# Editing a nanobody against a Bacillus 3D domain-containing protein

The target is a 3D domain-containing protein from the Bacillus cereus group, possibly just one domain of it: MAKAKEEEKAKEIAKAKEEEKAKEVSKNNIQSAKRELTVVATAYTADPSENGTYGGRVLTAMGHDLTANPNMRIIAVDPKVIPLGSKVWVEGYGEAIAGDTGSAIKGNRIDVLMGSKSKAMNWGRQTVKVKIL

The starting nanobody, numbered sequentially along its chain: QVQLQESGGGSVQAGGSLKLSCAASGRIDSNYAWGWFRQAPGQDREFVATISSVDVTFYADSVKGRFTISRDNAKNTGYLQMNSLKPEDTAVYYCAAGLVILLTRPDNYDYWGQGTQVTVSS

Predicted structure:
């Protein structure tokens, strides 16, 4: 009788310990979770002919000189969703910096910088995963 | 709804200085860029200067070294200090603000002022 009661209590303690571990793992995953979202991604270029501005330099919203560095991996974001300066991973594009914005880039929408018009047209318009690192 | 209003324009002699201000009537997002553009009679509107949300500045070659763009987010205001003014600087000056993709594209700015006249006599 005392032996059976002690076994039942040990099962209760083991169950409670397992439940507390599961709560802690869930809390840690929430607190340390990589933020992941699904976005519609289009592409843009830094080509002056497409951007049609006044003269030789093309700068991102954060001031990256794309004339000097045309192959940087930059995305345009809604800063309320993905803060400017964030390091991200974009499915099908790679690691990038959220360095640009746009009034048409709102919510779960991004624009990926491509080195040429043909690469941008090849990208087209896709639904992709983004992980904020 | 945000409205932009320029002030500080007027007439000066060549070599003089003016400081333009651009006040926003509503709350401006701290991630906004500010820009200044100008248009002389019979000419297209041209880019003058921009300042990004992280204080990176860029200037048209025609004004570099003479004009300085700045902003004060607490006052919801952008500025253009114009020194060593020349008669060819005569134009209506427009301020602009917005969440822009590529800072130098005028069609990326969301809000525009009504303009202020700057006249530089020789």
């Amino acid at each position: 009788m005392a032996k059976a009661k002690e076994e039942e209590k040990a099962k209760e303690i083991a169950k409670a310990k397992e439940e507390e571990k599961a709560k802690e793992v869930s809390k840690n995953n929430i607190q340390s979770a990589k933020r992941e979202l699904t976005v519609v991604a289009t592409a843009y270029t830094a080509d002056p002919s497409e951007n049609g501005t006044y003269g030789g330099r093309v700068l991102t919203a954060m001031g990256h000189d794309l004339t000097a560095n045309p192959n940087m991996r930059i995305i345009a974001v809604d800063p309320k969703v993905i803060p400017l300066g964030s390091k991200v991973w974009v499915e099908g594009y790679g690691e990038a910096i959220a360095g640009d914005t746009g009034s048409a880039i709102k919510g779960n929408r991004i624009d990926v910088l491509m080195g040429s018009k043909s690469k941008a047209m090849n990208w087209g318009r896709q639904t992709v995963k983004v992980k904020i690192l | 709804q945000v409205q932009l209003q320029e002030s500080g324009g007027g007439s000066v002699q060549a070599g003089g200085s003016l400081k333009l201000s651009c006040a926003a009537s509503g709350r401006i997002d701290s991630n906004y860029a500010w820009g200044w553009f100008r248009q002389a009679p019979g000419q297209d509107r041209e880019f003058v200067a921009t300042i990004s949300s992280v204080d990176v500045t860029f200037y048209a070659d025609s004004v570099k070294g003479r004009f300085t763009i700045s902003r004060d987010n607490a006052k919801n205001t952008g500025y253009l200090q114009m020194n060593s003014l020349k008669p060819e600087d005569t134009a209506v000056y427009y301020c602009a603000a917005g969440l822009v993709i590529l800072l130098t594209r005028p069609d990326n700015y969301d809000y525009w002022g009504q303009g202020t006249q700057v006249t530089v006599s020789s």

All structures and binding changes here are computed predictions, not measurements.

1. The first variant is L102G. The binder's Leu102, in CDR3, rests against the target's Tyr44, Asn51 and Val58, and its backbone hydrogen-bonds to target Asp100. The edit is predicted to weaken binding, so the starting design remains the current lead. The variant cannot be placed reliably on the target. Glycine probably leaves a gap where the leucine sat, and may loosen the loop too.

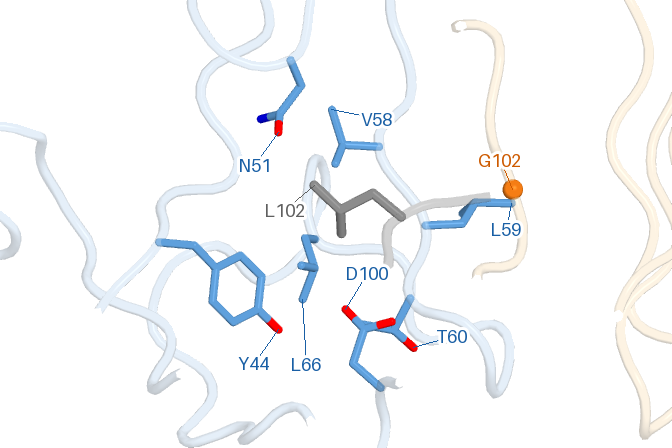
L102G overlaid on the earlier pose near target Tyr44, Asn51 and Val58, with the old side chain in gray, the new residue in orange and the target in blue. The close-ups each come from a single predicted structure, whose polar contacts are dashed; the text follows the consensus of the predictions, so the two can differ.

2. F58Y/T104V changes two binder residues: Phe58 in CDR2, which lies against the target's Arg57 and Leu59, and Thr104 in CDR3, which meets target Tyr54. The modelled interface deteriorates and the pair is dropped. One edit adds a hydroxyl and the other removes one, but with no dependable structure, neither can be singled out.

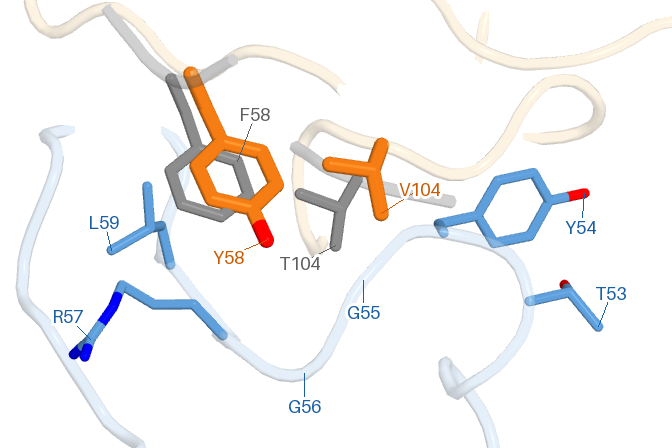
F58Y/T104V beside the target's Tyr54, Arg57 and Leu59.

3. L99E/L102W alters the binder's CDR3 at Leu99, which grazes the target's Pro79, Thr101, Gly102, Ser103 and Lys106, and again at Leu102, beside target Tyr44 and Val58. This is expected to reduce affinity, and the starting design stays. The binding mode becomes uncertain. Tryptophan may be too bulky for the leucine's place, or glutamate may be costly to shield from water.

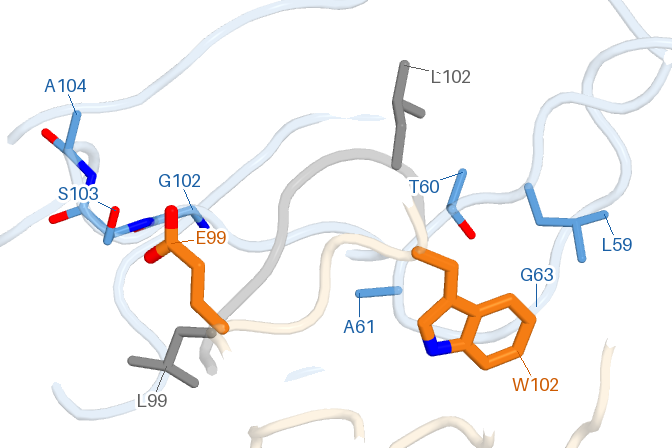
L99E/L102W overlaid on the earlier pose, with target Leu59, Thr60, Ala61 and Ser103.

4. D107E lengthens an acidic CDR3 side chain that has no steady contact with the target. Binding is predicted to strengthen, and the variant becomes the current lead. The binder's new Glu107 only brushes target Tyr54. Meanwhile, binder Asp29 loses its salt bridge to target Lys80, and binder Ile101 parts from target Ala76. These contacts do not explain the gain.

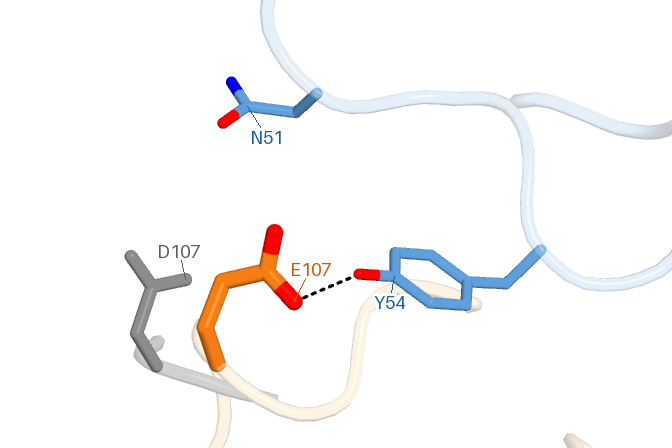
D107E with the target's Asn51 and Tyr54.

5. N31I puts a branched hydrophobic residue in CDR1, where the binder's Asn31 leans on the target's Pro79. The modelled interface deteriorates sharply, and the edit is discarded. No trustworthy complex emerges. Isoleucine might seem a good partner for proline, but the small, polar asparagine may fit better or help shape its own loop.

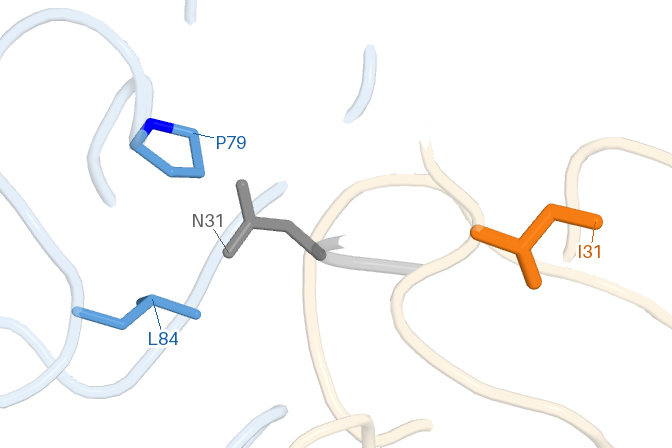
N31I overlaid on the earlier pose, near target Pro79 and Leu84.

6. S53R replaces the binder's Ser53, a CDR2 residue in light contact with the target's Ala61 and Leu84. A large loss of affinity is expected, so serine stays. The variant finds no clear placement. A plausible reading is that CDR2 comes too close to the target here to accommodate a long, charged side chain.

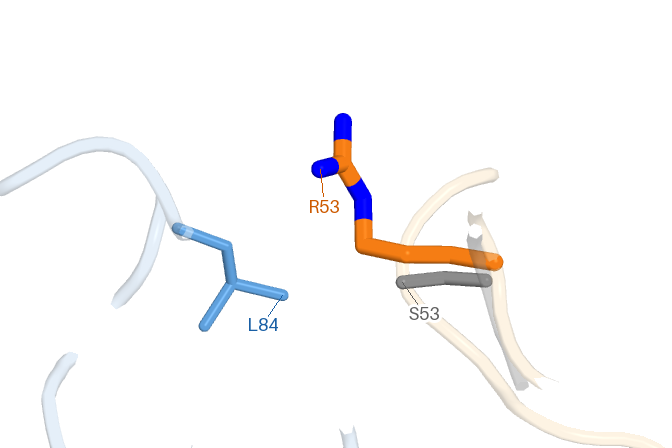
S53R overlaid on the earlier pose, beside target Leu84.

7. L99F swaps in an aromatic ring where the binder's Leu99 skims the target's Thr101, Gly102 and Ser103. It is predicted to weaken binding greatly and is not kept. The resulting pose is unreliable. The rigid ring may crowd this target loop or distort CDR3, which would mean that a light contact need not offer room to grow.

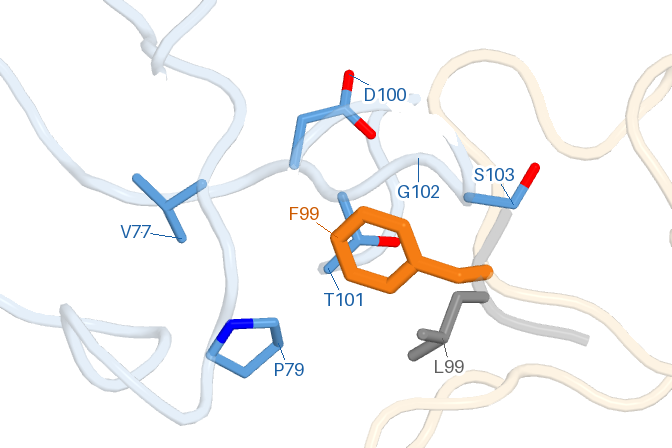
L99F overlaid on the earlier pose, near target Pro79, Thr101, Gly102 and Ser103.

8. With D110L, the binder gives up the CDR3 aspartate that hydrogen-bonds to the target's Ser103. Predicted affinity falls steeply, leaving the current lead unchanged. How the variant would sit is unclear. Leucine resembles aspartate in its branching but has no side-chain atom to accept a hydrogen bond, so the loss of that polar link is a likely cause.

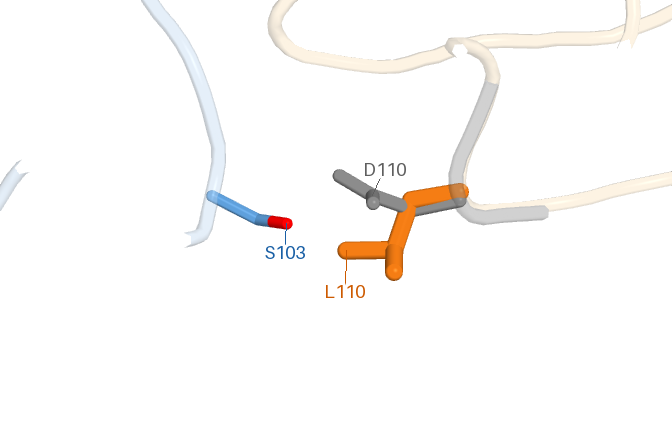
D110L overlaid on the earlier pose, opposite target Ser103.

9. Next is L103S. The binder's Leu103 lies along the target's Leu59, Thr60 and Ala61, and forms a backbone-to-backbone hydrogen bond with that Leu59. The modelled interface becomes much poorer, and the edit is rejected. No convincing pose remains. Serine could in principle keep the backbone bond, which suggests that the hydrophobic side chain matters in its own right.

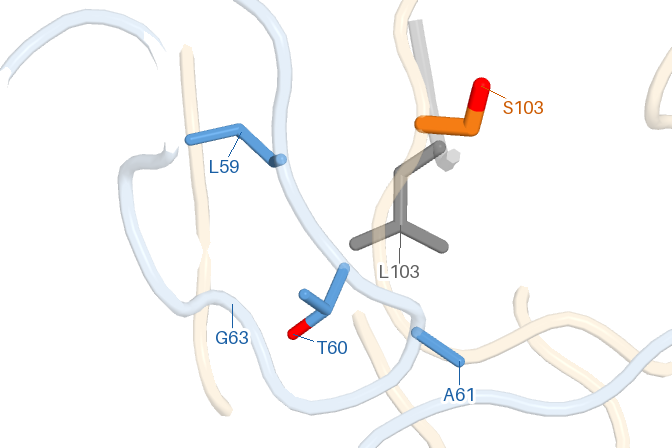
L103S overlaid on the earlier pose, along target Leu59, Thr60 and Ala61.

10. L103H/R105H introduces histidine at that same binder leucine and at Arg105, a CDR3 residue resting on the target's Asn51 and Tyr54. The pair is expected to reduce affinity severely and is set aside. The complex is too uncertain to inspect. A polar ring may suit the leucine's site poorly, as serine seems to, though either edit could be responsible.

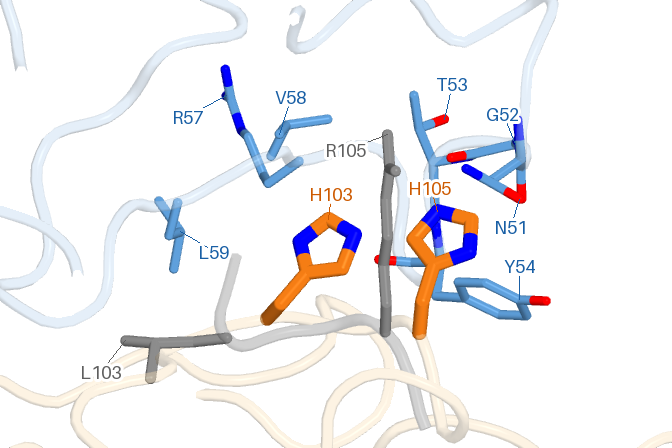
L103H/R105H overlaid on the earlier pose, near target Asn51, Tyr54 and Leu59.

11. I101K brings a positive charge to CDR3. The binder's Ile101 contacts the target's Tyr44, Asp100 and Thr101, and pairs with the backbone of the last. The edit is expected to enhance affinity, making this the current lead. Lysine still lies against target Tyr44 and Asp100, and now forms a salt bridge with target Asp111. Its carbon chain probably stands in for isoleucine while its tip reaches an acid that isoleucine could not use.

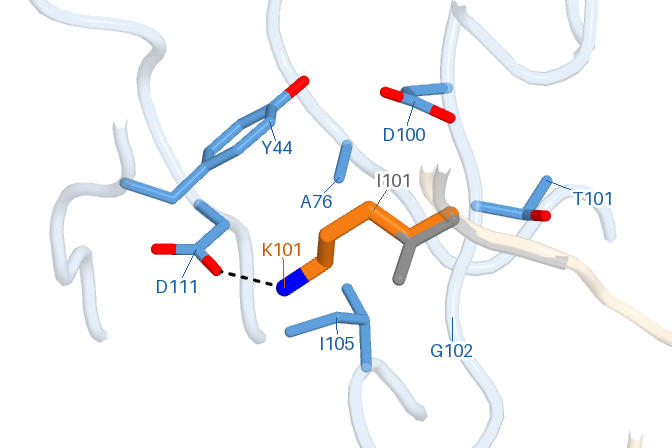
I101K among the target's Tyr44, Asp100, Thr101 and Asp111.

12. V54N/D110W changes the binder's Val54, which meets the target's Met62 from CDR2, and its Asp110, the partner of target Ser103. Binding is predicted to be far weaker, and neither edit is kept. The variant has no well-defined pose. Both edits could hurt: asparagine makes a hydrophobic contact polar, and tryptophan removes the carboxylate, as D110L did.

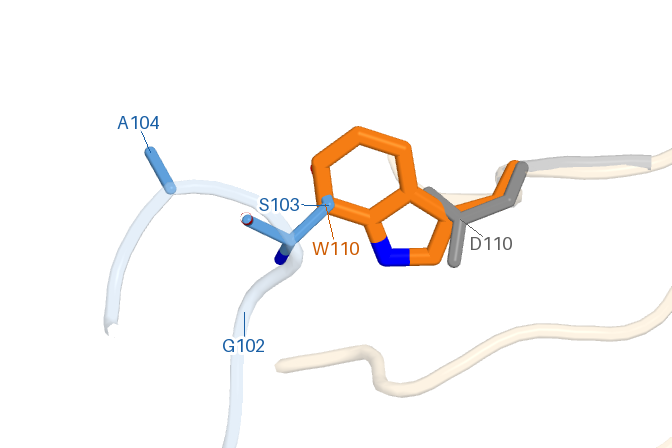
The D110W edit overlaid on the earlier pose, near target Gly102, Ser103 and Ala104.

13. L103I/R105I revisits two CDR3 positions. The binder's Leu103 runs along target Leu59 to Ala61, while its Arg105 now hydrogen-bonds to target Asn51 and touches both that residue and Tyr54. The modelled interface improves, and both edits enter the current lead. Ile103 preserves the leucine's contacts, backbone bond included. Ile105 gives up the hydrogen bonds but stays against target Tyr54, and binder Thr104 shifts from that ring to target Leu59. Compact hydrophobic side chains may fit this patch better, although the credit cannot be divided.

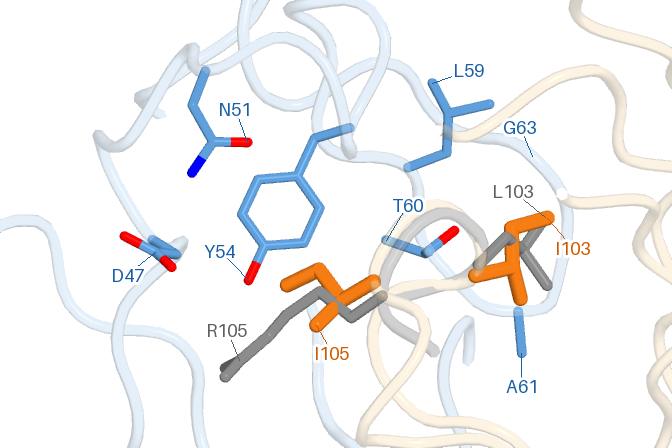
L103I/R105I with the target's Asn51, Tyr54, Leu59, Thr60 and Ala61.

14. F58Y returns on its own, adding a hydroxyl to the binder ring that lies against the target's Arg57 and Leu59. It is predicted to strengthen binding and is carried forward. Tyrosine keeps both contacts, and binder Ser53 gains a hydrogen bond to the backbone of target Ala61, so CDR2 may be settling more snugly. This casts suspicion on T104V in variant 2, though the rest of the binder has changed since then.

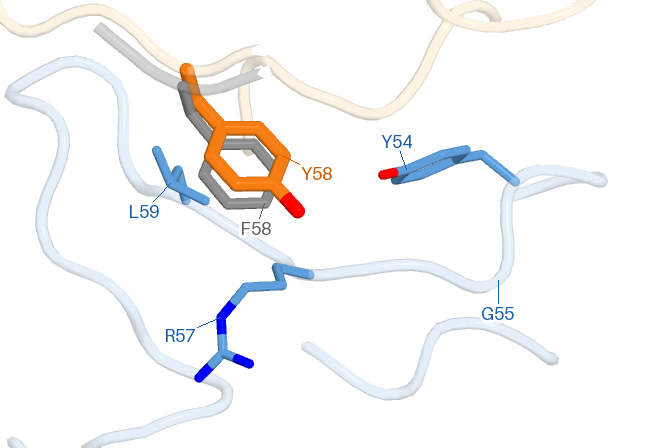
F58Y beside the target's Arg57 and Leu59.

15. L102T places a shorter, polar residue where the binder's Leu102 contacts the target's Tyr44 and Val58 and bonds through its backbone to target Asp100. Affinity is expected to drop heavily, so leucine is retained. The variant's placement is doubtful. Together with the glycine and tryptophan variants, this suggests a site that needs a hydrophobic side chain of about leucine's size.

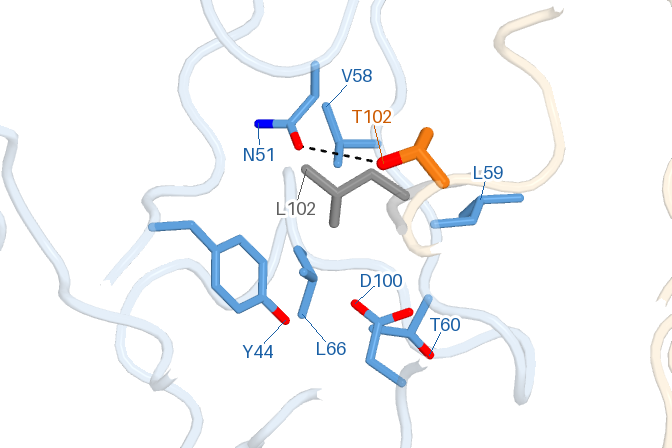
L102T near the target's Tyr44, Val58 and Asp100.

16. T104S removes a methyl group from the binder's Thr104, which at this stage touches the target's Tyr54 and Leu59 and hydrogen-bonds to the backbone of target Arg57. The modelled interface deteriorates badly, and the current lead stands. Serine keeps the hydrogen bond but loses the packing. Binder Ser53 also loses its bonds to target Ala61, and binder Leu99 its contact with target Thr101. The methyl seems to help seat the wider interface.

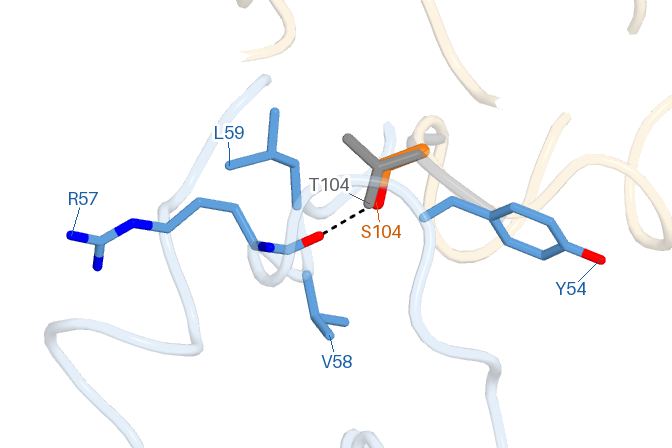
T104S with the target's Tyr54, Arg57 and Leu59.

17. I103P puts proline where the binder's Ile103 covers target Leu59 to Ala61 and pairs with the backbone of that Leu59. The prediction is for much weaker binding, and the edit is abandoned. No credible pose is found. Proline lacks a backbone NH and restricts the chain's shape, and either could disrupt the pairing.

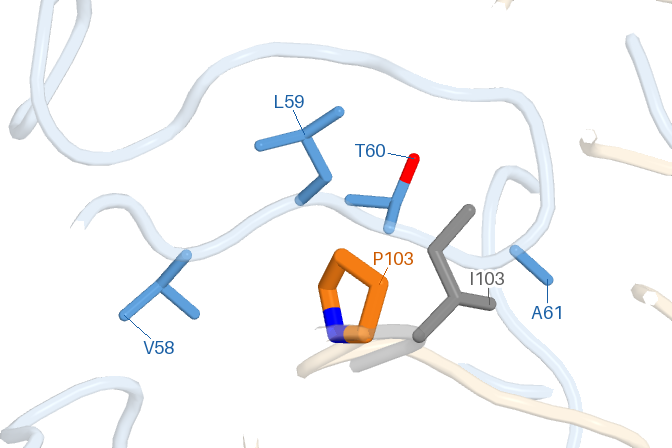
I103P overlaid on the earlier pose, along target Val58 to Ala61.

18. S53F/I103V enlarges the binder's Ser53, now hydrogen-bonded to the backbone of target Ala61, and shortens its Ile103 beside target Leu59. The pair is expected to reduce affinity markedly and is not adopted. Valine keeps isoleucine's contacts. Phenylalanine reaches target Met62 and Leu84 but loses the bonds to Ala61, and binder Leu99 leaves target Thr101. Given S53R, bulk at position 53 is the likelier culprit, though valine is not tested alone.

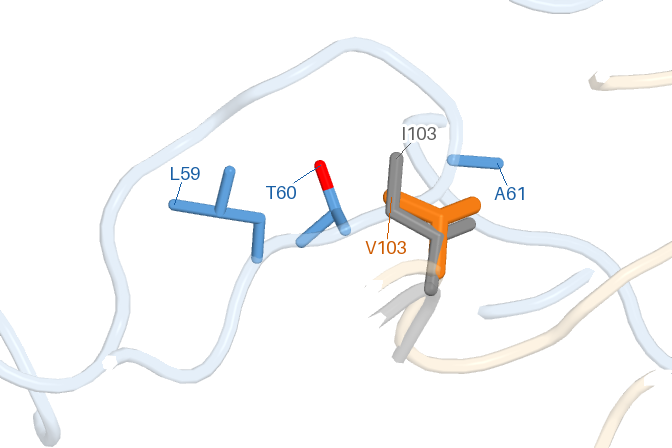
The I103V edit beside the target's Leu59, Thr60 and Ala61.

The best design is variant 14, which carries F58Y/I101K/L103I/R105I/D107E. It has a confidently modelled interface and is predicted to bind far more strongly than the starting nanobody.

Its sequence: QVQLQESGGGSVQAGGSLKLSCAASGRIDSNYAWGWFRQAPGQDREFVATISSVDVTYYADSVKGRFTISRDNAKNTGYLQMNSLKPEDTAVYYCAAGLVKLITIPENYDYWGQGTQVTVSS

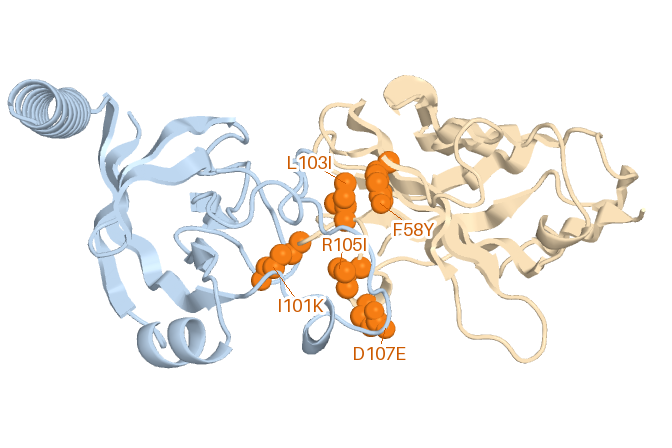
The final complex, with the target in pale blue, the binder in pale orange and the side chains that differ from the start as orange spheres.

For this target, the predictions favor a CDR3 that combines backbone hydrogen bonds with closely fitted side chains, chiefly at binder positions 101 to 105. Lysine at 101 reaches the target's Asp111, and leucine at 102 fits against target Tyr44 and Val58. Position 103 appears to need a hydrophobic residue, such as leucine or isoleucine, that can pair with the backbone of target Leu59. Threonine at 104 supplies both a hydrogen bond and a methyl for packing. Isoleucine at 105, favored together with Ile103, lies against target Asn51 and Tyr54.

Around this core, the predictions favor keeping the binder's Asn31 by target Pro79, Leu99 by target Thr101 and Asp110 by target Ser103. In CDR2 they favor a small serine at 53, bonded to target Ala61, and tyrosine at 58, against target Arg57 and Leu59. Binder Val54 and framework Phe47 add hydrophobic contacts, though neither is tested alone. Glutamate at 107 is preferred for no evident reason.

The changes to avoid, by the same predictions, are added bulk at binder positions 53 and 99, smaller side chains at 102 and 104, polar residues or proline at 103, and hydrophobic replacements for Asn31 or Asp110.